Scientist: The target is the bacterial medium/long-chain acyl-CoA thioesterase YigI, with this sequence: MSAPETAPKFDFNEQVADSFLANRRKSGGLHDFLGFTTVAVGPGTMQGRFEVRDEFLTPFGNMHGGVLSAFCDHLLGTVCYPVMKEGQWAATTEFKINLTRPVTKGEVDGYATIVTMGRTQAVVRIDVHNGGRLCAMAQGTVTIMDPR

The starting minibinder is: EAVVPNFDPDAPESTVEFEDPLGIERPATLRKGPLTEFGRRYTVTLPPRDPNEPPQEWYILRVRPQ

Backbone model:
Amino acid sequence: MSAPETAPKFDFNEQVADSFLANRRKSGGLHDFLGFTTVAVGPGTMQGRFEVRDEFLTPFGNMHGGVLSAFCDHLLGTVCYPVMKEGQWAATTEFKINLTRPVTKGEVDGYATIVTMGRTQAVVRIDVHNGGRLCAMAQGTVTIMDPR
Amino acid sequence: EAVVPNFDPDAPESTVEFEDPLGIERPATLRKGPLTEFGRRYTVTLPPRDPNEPPQEWYILRVRPQ
């Protein structure tokens, strides 16, 4: 095959993207408690961010891996919304995370990319950086559901 | 929000450094977009690494120098 594989084509909803960028979808809950915000959104892509706080650290001074797991779950649960049909909702079905570098301070950035998207499922890859270096990576499946 | 070291708020577009999903800062084009109810939208166009792929476009609402 001489032609490149087609990338996913998305029907991008700019108003939904703007709502995430304004961080107006929060209403409390774990993502708000942990300080997760949306930094940038593109068709099938989302960049999130949070700051490390002392409350996130284990007694050894490294951030608990569970915080990175929550961050990846949050990105999996949100990246599809700007490209889903109105009224659909998305939920993380499963993901795996590899913690590749200790985190102790500063900003953490996560980059979610939809690898494939079908009618009822999407596969998403996430790369997470701290201090300009990869600190976690994840891949997961999102289930896309119609309203009941 | 993005931090853009050489951002000129009076220019309709700027050349900026933008961190891609692989953690690599690359030159990109920042364009002023419409004013939304949440603030002014900007579009960052990141040229593709593979010339057979389309450019990536990112929406952001806030830009500051440094």
């Amino acid at each position: 095959m001489s032609a490149p594989e087609t990338a996913p084509k998305f029907d991008f909803n700019e108003q939904v993207a703007d709502s995430f960028l304004a961080n107006r979808r929060k209403s409390g809950g774990l993502h708000d408690f942990l300080g997760f915000t949306t930094v940038a959104v593109g068709p099938g892509t989302m960049q999130g961010r949070f700051e490390v706080r002392d409350e996130f650290l284990t007694p050894f001074g490294n951030m608990h891996g569970g915080v990175l797991s929550a961050f990846c779950d949050h990105l999996l649960g949100t990246v599809c919304y700007p490209v889903m049909k109105e009224g659909q909702w998305a939920a993380t079905t499963e993901f795996k995370i590899n913690l590749t570098r200790p985190v102790t301070k500063g900003e953490v950035d996560g980059y979610a990319t939809i690898v494939t998207m079908g009618r009822t499922q999407a596969v998403v890859r996430i790369d997470v950086h701290n201090g300009g270096r990869l600190c976690a990576m994840a891949q997961g499946t999102v289930t896309i559901m119609d309203p009941r | 929000e993005a931090v853009v070291p050489n951002f000129d708020p009076d220019a309709p577009e700027s050349t900026v450094e933008f961190e891609d999903p692989l953690g690599i800062e690359r030159p990109a084009t920042l364009r002023k977009g419409p004013l939304t109810e949440f603030g002014r939208r900007y579009t960052v166009t990141l040229p593709p690494r593979d010339p057979n792929e389309p450019p990536q476009e990112w929406y952001i609402l806030r830009v500051r120098p440094q």

Colleague: Every structure and outcome here is predicted, and none comes from measurement.

Scientist: Does the binder replacement Glu57His reduce binding to the target?

Colleague: Yes, it reduces predicted binding. The binder's Glu57, on its fourth strand, only grazes target Val41, Gly42 and Pro43, yet with histidine the binder cannot be placed reliably. Such faint contacts don't explain the loss. The starting design remains the parent sequence, on which the next round builds.

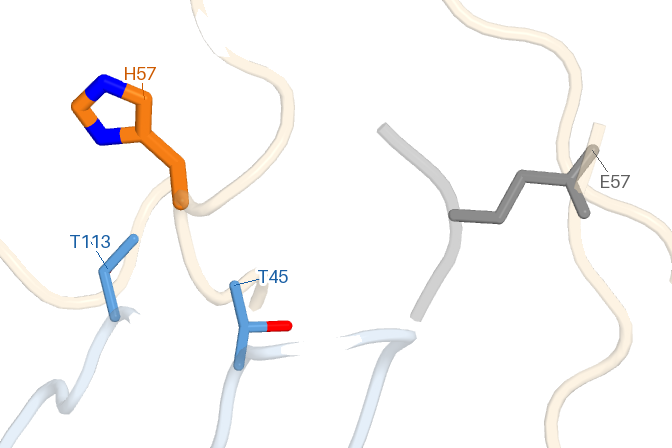
Glu57His is laid onto the earlier pose near target Thr45 and Thr113, with the old side chain gray, the new one orange and target residues blue. Only one of the repeated predictions is pictured each time, with dashes for its possible hydrogen bonds; the text follows the consensus of the predictions, so the two can differ.

Scientist: How do Glu37Pro and Tyr59Ile together change binding?

Colleague: They erode predicted binding. Binder Glu37 sits in a loop without a lasting target contact, while Tyr59, on the fourth strand, lies against target Phe12 and Glu14, hydrogen-bonds to Glu14 and pairs backbones with Val41. The variant has no dependable pose, and either replacement could be responsible. Neither is kept.

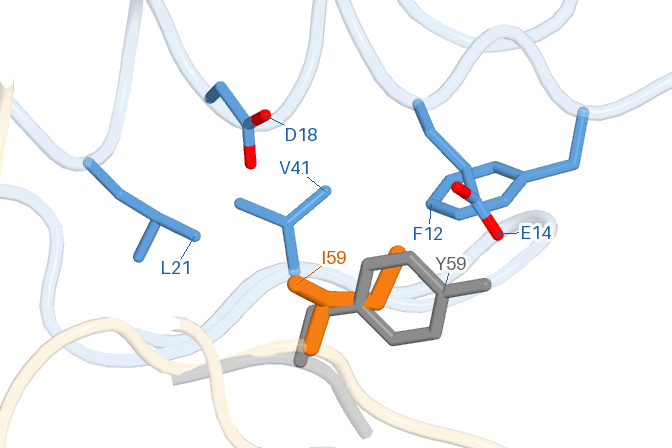
Tyr59Ile is shown with target Phe12, Glu14, Asp18, Leu21 and Val41.

Scientist: Does Thr43Arg loosen the binder's hold on the target?

Colleague: No, the modelled hold becomes firmer. Neither residue at this third-strand position touches the target consistently, and binder Tyr59 loses its contacts with target Glu14, so the contacts don't account for the gain. Extra positive charge may suit the acidic target surface nearby. Arg43 joins the parent sequence.

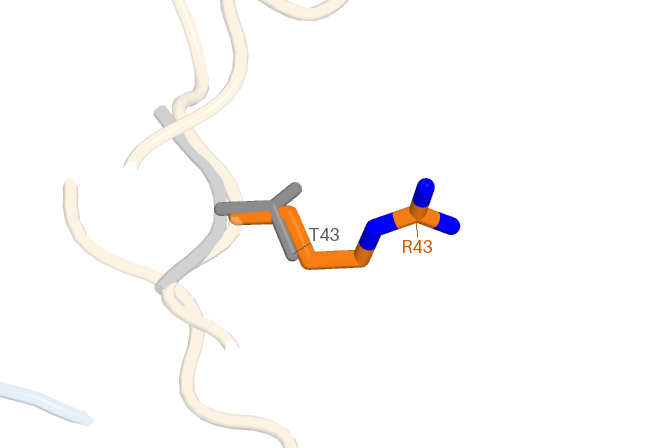
Thr43Arg is shown with no target residue close enough to draw.

Scientist: Is Glu19Arg bad news for binding?

Colleague: Yes, predicted binding suffers. On the binder's first strand, Glu19 rests against target Tyr111 and hydrogen-bonds to it, though it lies near the like charge of target Asp109. Arginine gives up those contacts and meets another like charge, target Arg49. That may outweigh the hydrogen bonds regained by binder Pro21 and Tyr59. The parent sequence stays.

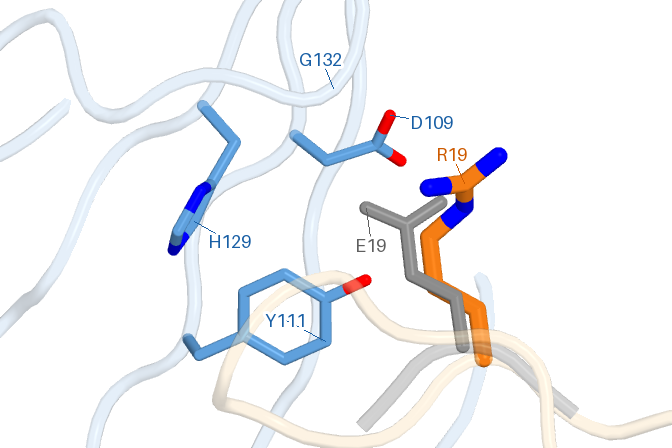
Glu19Arg is shown with target Asp109, Tyr111, His129 and Gly132.

Scientist: Any binding benefit from Glu1Ala combined with Glu19Arg?

Colleague: Yes, a predicted benefit. Binder Glu1 only brushes target Ala22 and Asn23, whereas the Ala1 backbone hydrogen-bonds to target Arg49 and Glu107. Binder Arg19, still near Arg49, now forms a salt bridge with target Asp109, and both it and neighbouring Asp20 make backbone hydrogen bonds to target Tyr111. Since Glu19Arg alone does worse, Glu1Ala makes the difference here, perhaps by letting the chain's tip settle in a new place. Both carry forward.

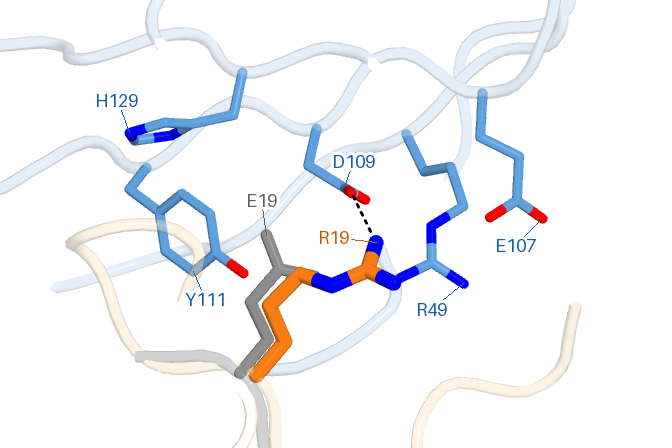
Glu19Arg is shown with target Arg49, Glu107, Asp109, Tyr111 and His129.

Scientist: Does Arg41Ala reduce binding?

Colleague: Yes, it reduces predicted binding sharply. From the binder's third strand, Arg41 lies along target Glu14 and forms salt bridges with Glu14 and Asp18, on the same face of a helix. Alanine has neither the reach nor the charge for this, and no reliable pose emerges. Arg41 appears to be an anchor, and it stays.

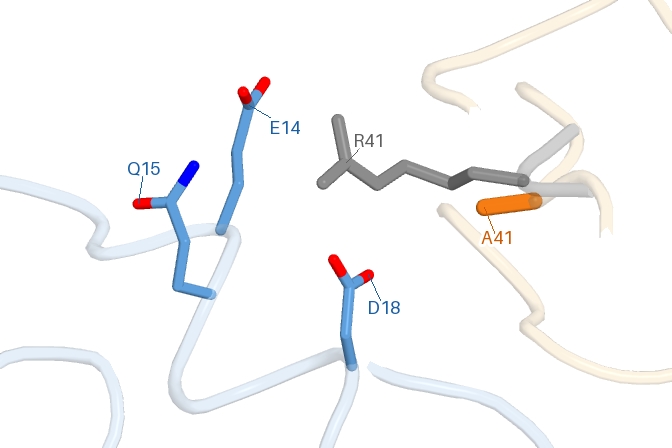
Arg41Ala is laid onto the earlier pose beside target Glu14, Gln15 and Asp18.

Scientist: What do Arg31Lys, Leu35Glu and Tyr59Ile do to binding?

Colleague: They boost computed binding. Binder positions 31 and 35, on the second strand, have no regular target contact before or after. Ile59 keeps the backbone pairing with target Val41 and extends the packing from Phe12 to Glu14, Ala17, Leu21 and Val41. Binder Arg43 gains a salt bridge to target Glu14, although Ala1 and Phe38 lose contacts with target Arg49 and Arg24, respectively. A branched hydrophobic side chain plausibly suits this largely nonpolar patch, but Tyr59Ile fares poorly alongside Glu37Pro and cannot take sole credit. All three enter the parent sequence.

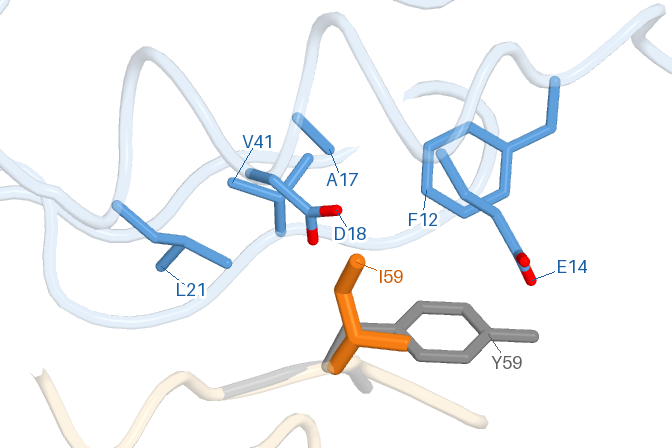
Tyr59Ile is shown with target Phe12, Glu14, Ala17, Asp18, Leu21 and Val41.

Scientist: Does Ile60Phe weaken the binder's hold?

Colleague: No, the predicted hold is about the same. Ile60, on the binder's fourth strand, sits against target Ala40, while phenylalanine just skims target Leu21 and Val39. Binder Arg19 loses its salt bridge and Phe18 its packing on Ala40, but binder Leu61 reaches target Asp18, perhaps compensating. Ile60 stays.

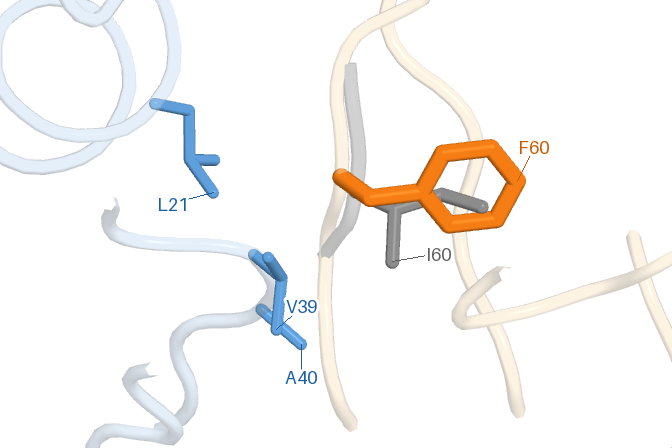
Ile60Phe is shown with target Leu21, Val39 and Ala40.

Scientist: Are Leu22Asp and Arg43Thr bad news for binding?

Colleague: Yes, modelled binding suffers badly. In a binder loop, the Leu22 backbone hydrogen-bonds to target His129, which aspartate hardly reaches. Thr43 cannot keep the salt bridge to target Glu14, and the bonds from binder Arg19 to target Asp109 and from binder Asp20 to target Tyr111 also go. Undoing the helpful Thr43Arg probably contributes, but the two effects aren't separated. Both are dropped.

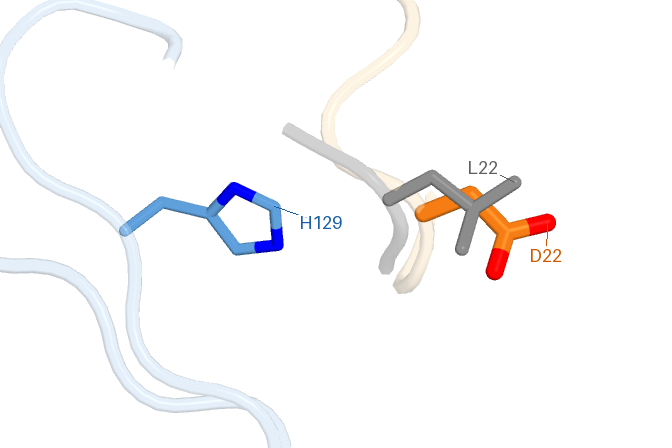
Leu22Asp is shown with target His129.

Scientist: Any benefit from Ala1Val with Leu22Ala?

Colleague: None, the pair is a large predicted liability. Binder Val1 gains a backbone hydrogen bond to target Arg49, but Ala22 loses the one to target His129. Binder Val3 also leaves target Val39, and Asp20 loses its bond to target Tyr111. Leucine may help shape its loop so that the backbone can bond, though neither round replaces it alone. The parent sequence is unchanged.

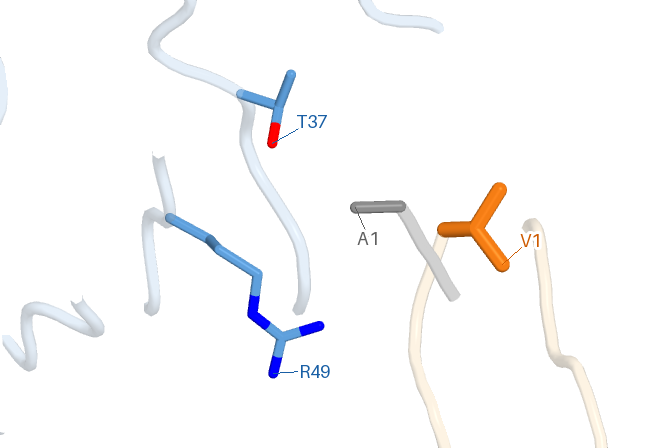
Ala1Val is shown with target Thr37 and Arg49.

Scientist: Do Phe18Trp and Leu61Met reduce binding?

Colleague: No, they increase predicted binding. On the binder's first strand, Trp18 covers target Ala40 as phenylalanine does. On the fourth, Met61 keeps target Leu21 and trades Ala22 for Asp18. The binder's Ala1 backbone bonds to target Arg49 and Glu107, while the Arg19 salt bridge and Asp20 hydrogen bond are lost. A broader ring and a more flexible chain may fit the surface better, but their shares are unknown. Both carry forward.

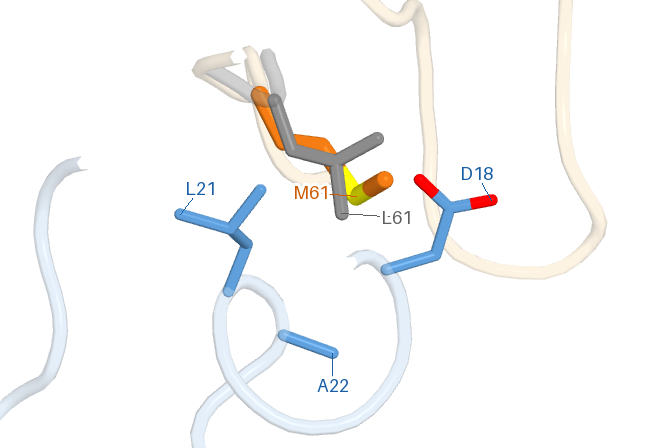
Leu61Met is shown with target Asp18, Leu21 and Ala22.

Scientist: Briefly, how do Ile60Phe and Val63Arg change binding?

Colleague: They are expected to erode it. Binder position 60 still meets target Ala40. Further along that strand, Val63 nestles against target Ala22, whereas arginine hydrogen-bonds to its backbone. Binder Arg64 loses its backbone bond to target Arg24, and binder Thr36 and Ile59 lose some packing on the target's helix. Ile60Phe is neutral on the earlier parent, so suspicion falls on swapping a compact nonpolar residue for a long, charged one. Neither is kept.

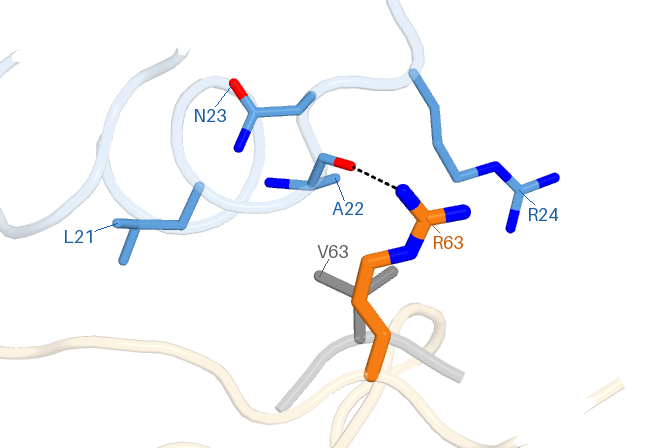
Val63Arg is shown with target Leu21, Ala22, Asn23 and Arg24.

Scientist: Does Ile60Phe alone reduce the hold of this parent sequence?

Colleague: No, the computed hold is essentially unaffected. Phenylalanine leaves target Ala40 for glancing contact with Leu21 and Val39. Binder Trp18 gains target Val39 and binder Arg19 pairs with target Glu107, while binder Ala1 and Arg64 lose their backbone bonds. This points to Val63Arg as the trouble in the previous round, at least alongside Phe60. Ile60 is retained.

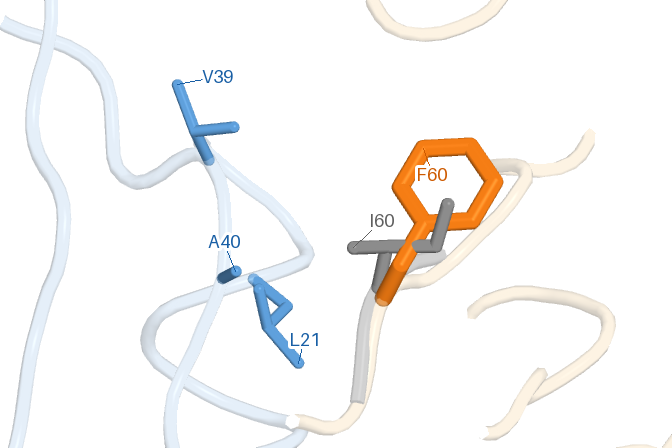
Ile60Phe is shown beside target Leu21, Val39 and Ala40.

Scientist: Is Ile24Glu with Phe38Tyr bad news?

Colleague: No, it's neutral news for predicted binding. Binder position 24, on the second strand, has no persistent target contact either way. The loop residue Phe38 lies across target Asp18, Ser19 and Ala22, and tyrosine keeps these and adds Arg24. Binder Pro21 loses its backbone bond to target His129, so the changes may cancel. Neither is adopted.

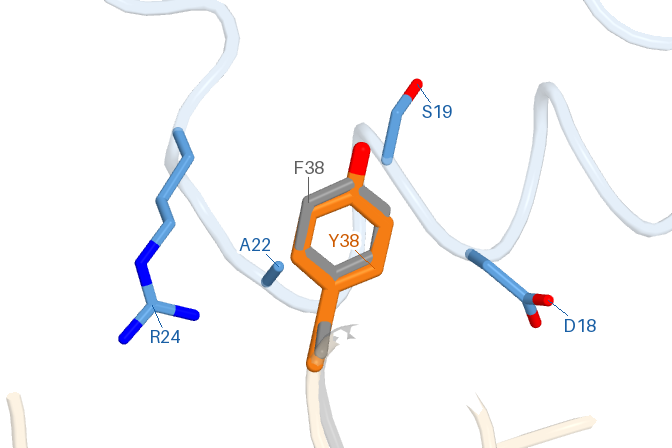
Phe38Tyr is shown with target Asp18, Ser19, Ala22 and Arg24.

Scientist: Any binding benefit from Ala1Glu with Phe38Tyr?

Colleague: None, it's a predicted liability. Tyrosine again adds target Arg24, but glutamate at the binder's tip loses the backbone bonds to target Arg49 and Glu107, and binder Arg64 loses its bond to Arg24. Glutamate is the likelier cause, given the earlier gain with Glu1Ala, possibly because Glu107 repels it. The parent sequence stands.

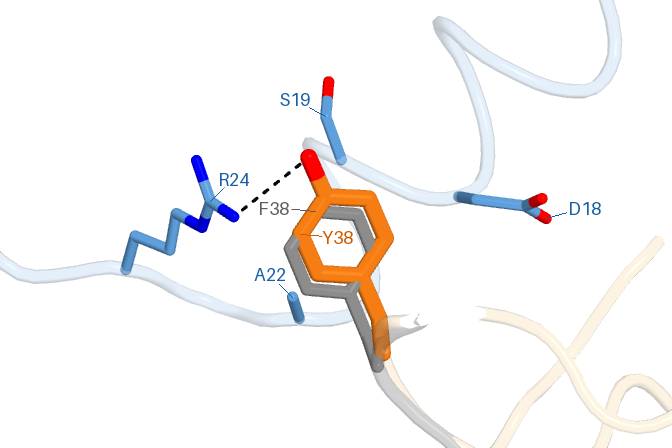
Phe38Tyr is shown beside target Asp18, Ser19, Ala22 and Arg24.

Scientist: Does Trp58Phe reduce binding?

Colleague: Yes, it greatly reduces modelled binding. Trp58, on the binder's fourth strand, covers target Ala40 and Val41 and hydrogen-bonds to Thr45. Phenylalanine meets target Pro43 instead, and the binder adopts a different pose. The smaller ring lacks tryptophan's NH donor, so both size and hydrogen bonding may help set the binder's position. Trp58 stays.

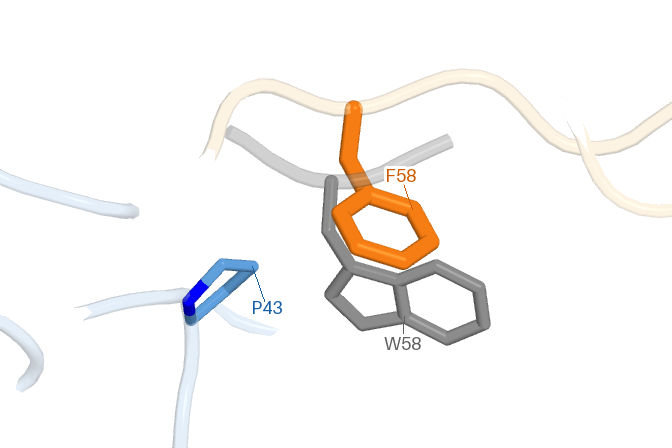
Trp58Phe is shown near target Pro43, with the old binder laid onto the new pose.

Scientist: How do Thr15Ala and Phe38Tyr change binding?

Colleague: They leave predicted binding about as it is. Neither threonine nor alanine at position 15, on the binder's first strand, engages the target steadily. Tyr38 covers target Asp18, Ser19 and Ala22 just as phenylalanine does, suggesting that its hydroxyl adds little. Neither carries forward.

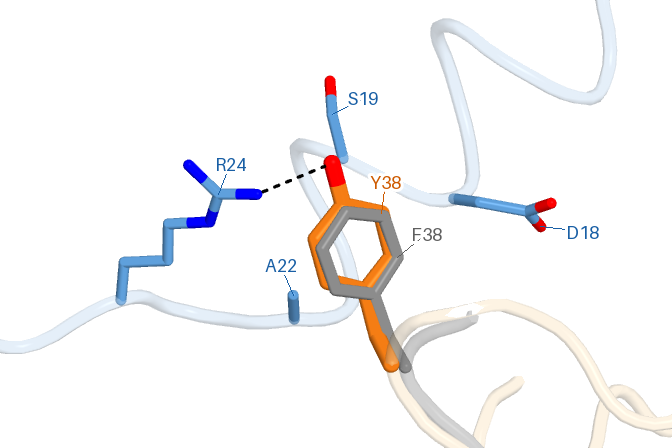
Phe38Tyr is shown among target Asp18, Ser19, Ala22 and Arg24.

Scientist: Does Asn52Ser loosen the binder's hold?

Colleague: No, the expected hold is much the same. This binder loop position makes no stable target contact with either small polar side chain, which probably explains the tolerance. Asn52 stays.

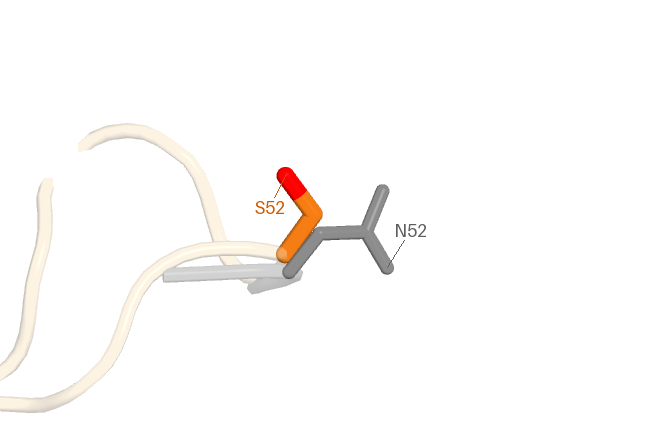
Asn52Ser is shown with no target residue near enough to draw.

Scientist: Which design comes out best overall?

Colleague: The one carrying Glu1Ala, Phe18Trp, Glu19Arg, Arg31Lys, Leu35Glu, Thr43Arg, Tyr59Ile and Leu61Met. It is predicted to bind far better than the starting design, with a confidently modelled interface. Its sequence is: AAVVPNFDPDAPESTVEWRDPLGIERPATLKKGPETEFGRRYRVTLPPRDPNEPPQEWIIMRVRPQ

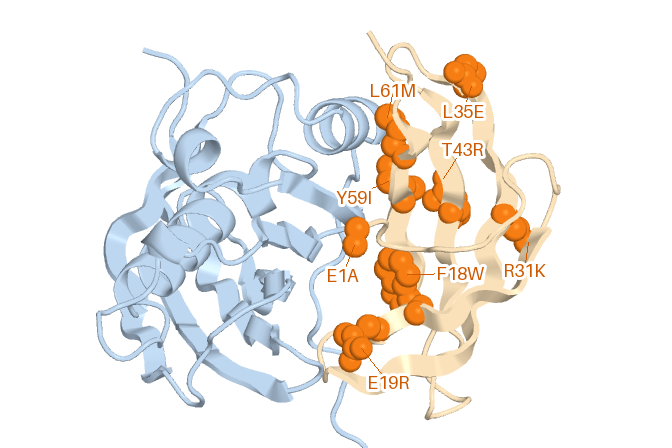
The whole final complex is shown with the target pale blue, the binder pale orange and side chains that differ from the start as orange spheres.

Scientist: What does this target want from a binder?

Colleague: The predictions favor a hydrophobic fourth strand that pairs backbones with target Val41. On it, binder Trp58 covers target Ala40 and Val41 and bonds to Thr45, while binder Ile59, Met61 and Val63 lie along the target's helix. They also favor arginines at binder positions 41 and 43 facing that helix's acidic side, both reaching target Glu14 and Arg41 also reaching Asp18.

Around this core, they favor aromatic rings at binder positions 18 and 38, against target Ala40 and the helix respectively. Alanine suits the binder's tip, where its backbone meets target Arg49 and Glu107, and the binder's Pro21 and Leu22 loop seems best left intact beside target Tyr111 and His129. Binder position 60 accepts isoleucine or phenylalanine, and position 38 appears to accept tyrosine.

The predictions argue most directly against alanine at binder position 41 and phenylalanine at 58, then against histidine at 57 and Glu19Arg while Glu1 remains. Mostly from combined replacements, and so with less certainty, they also discourage glutamate at 1, aspartate or alanine at 22, and arginine at 63.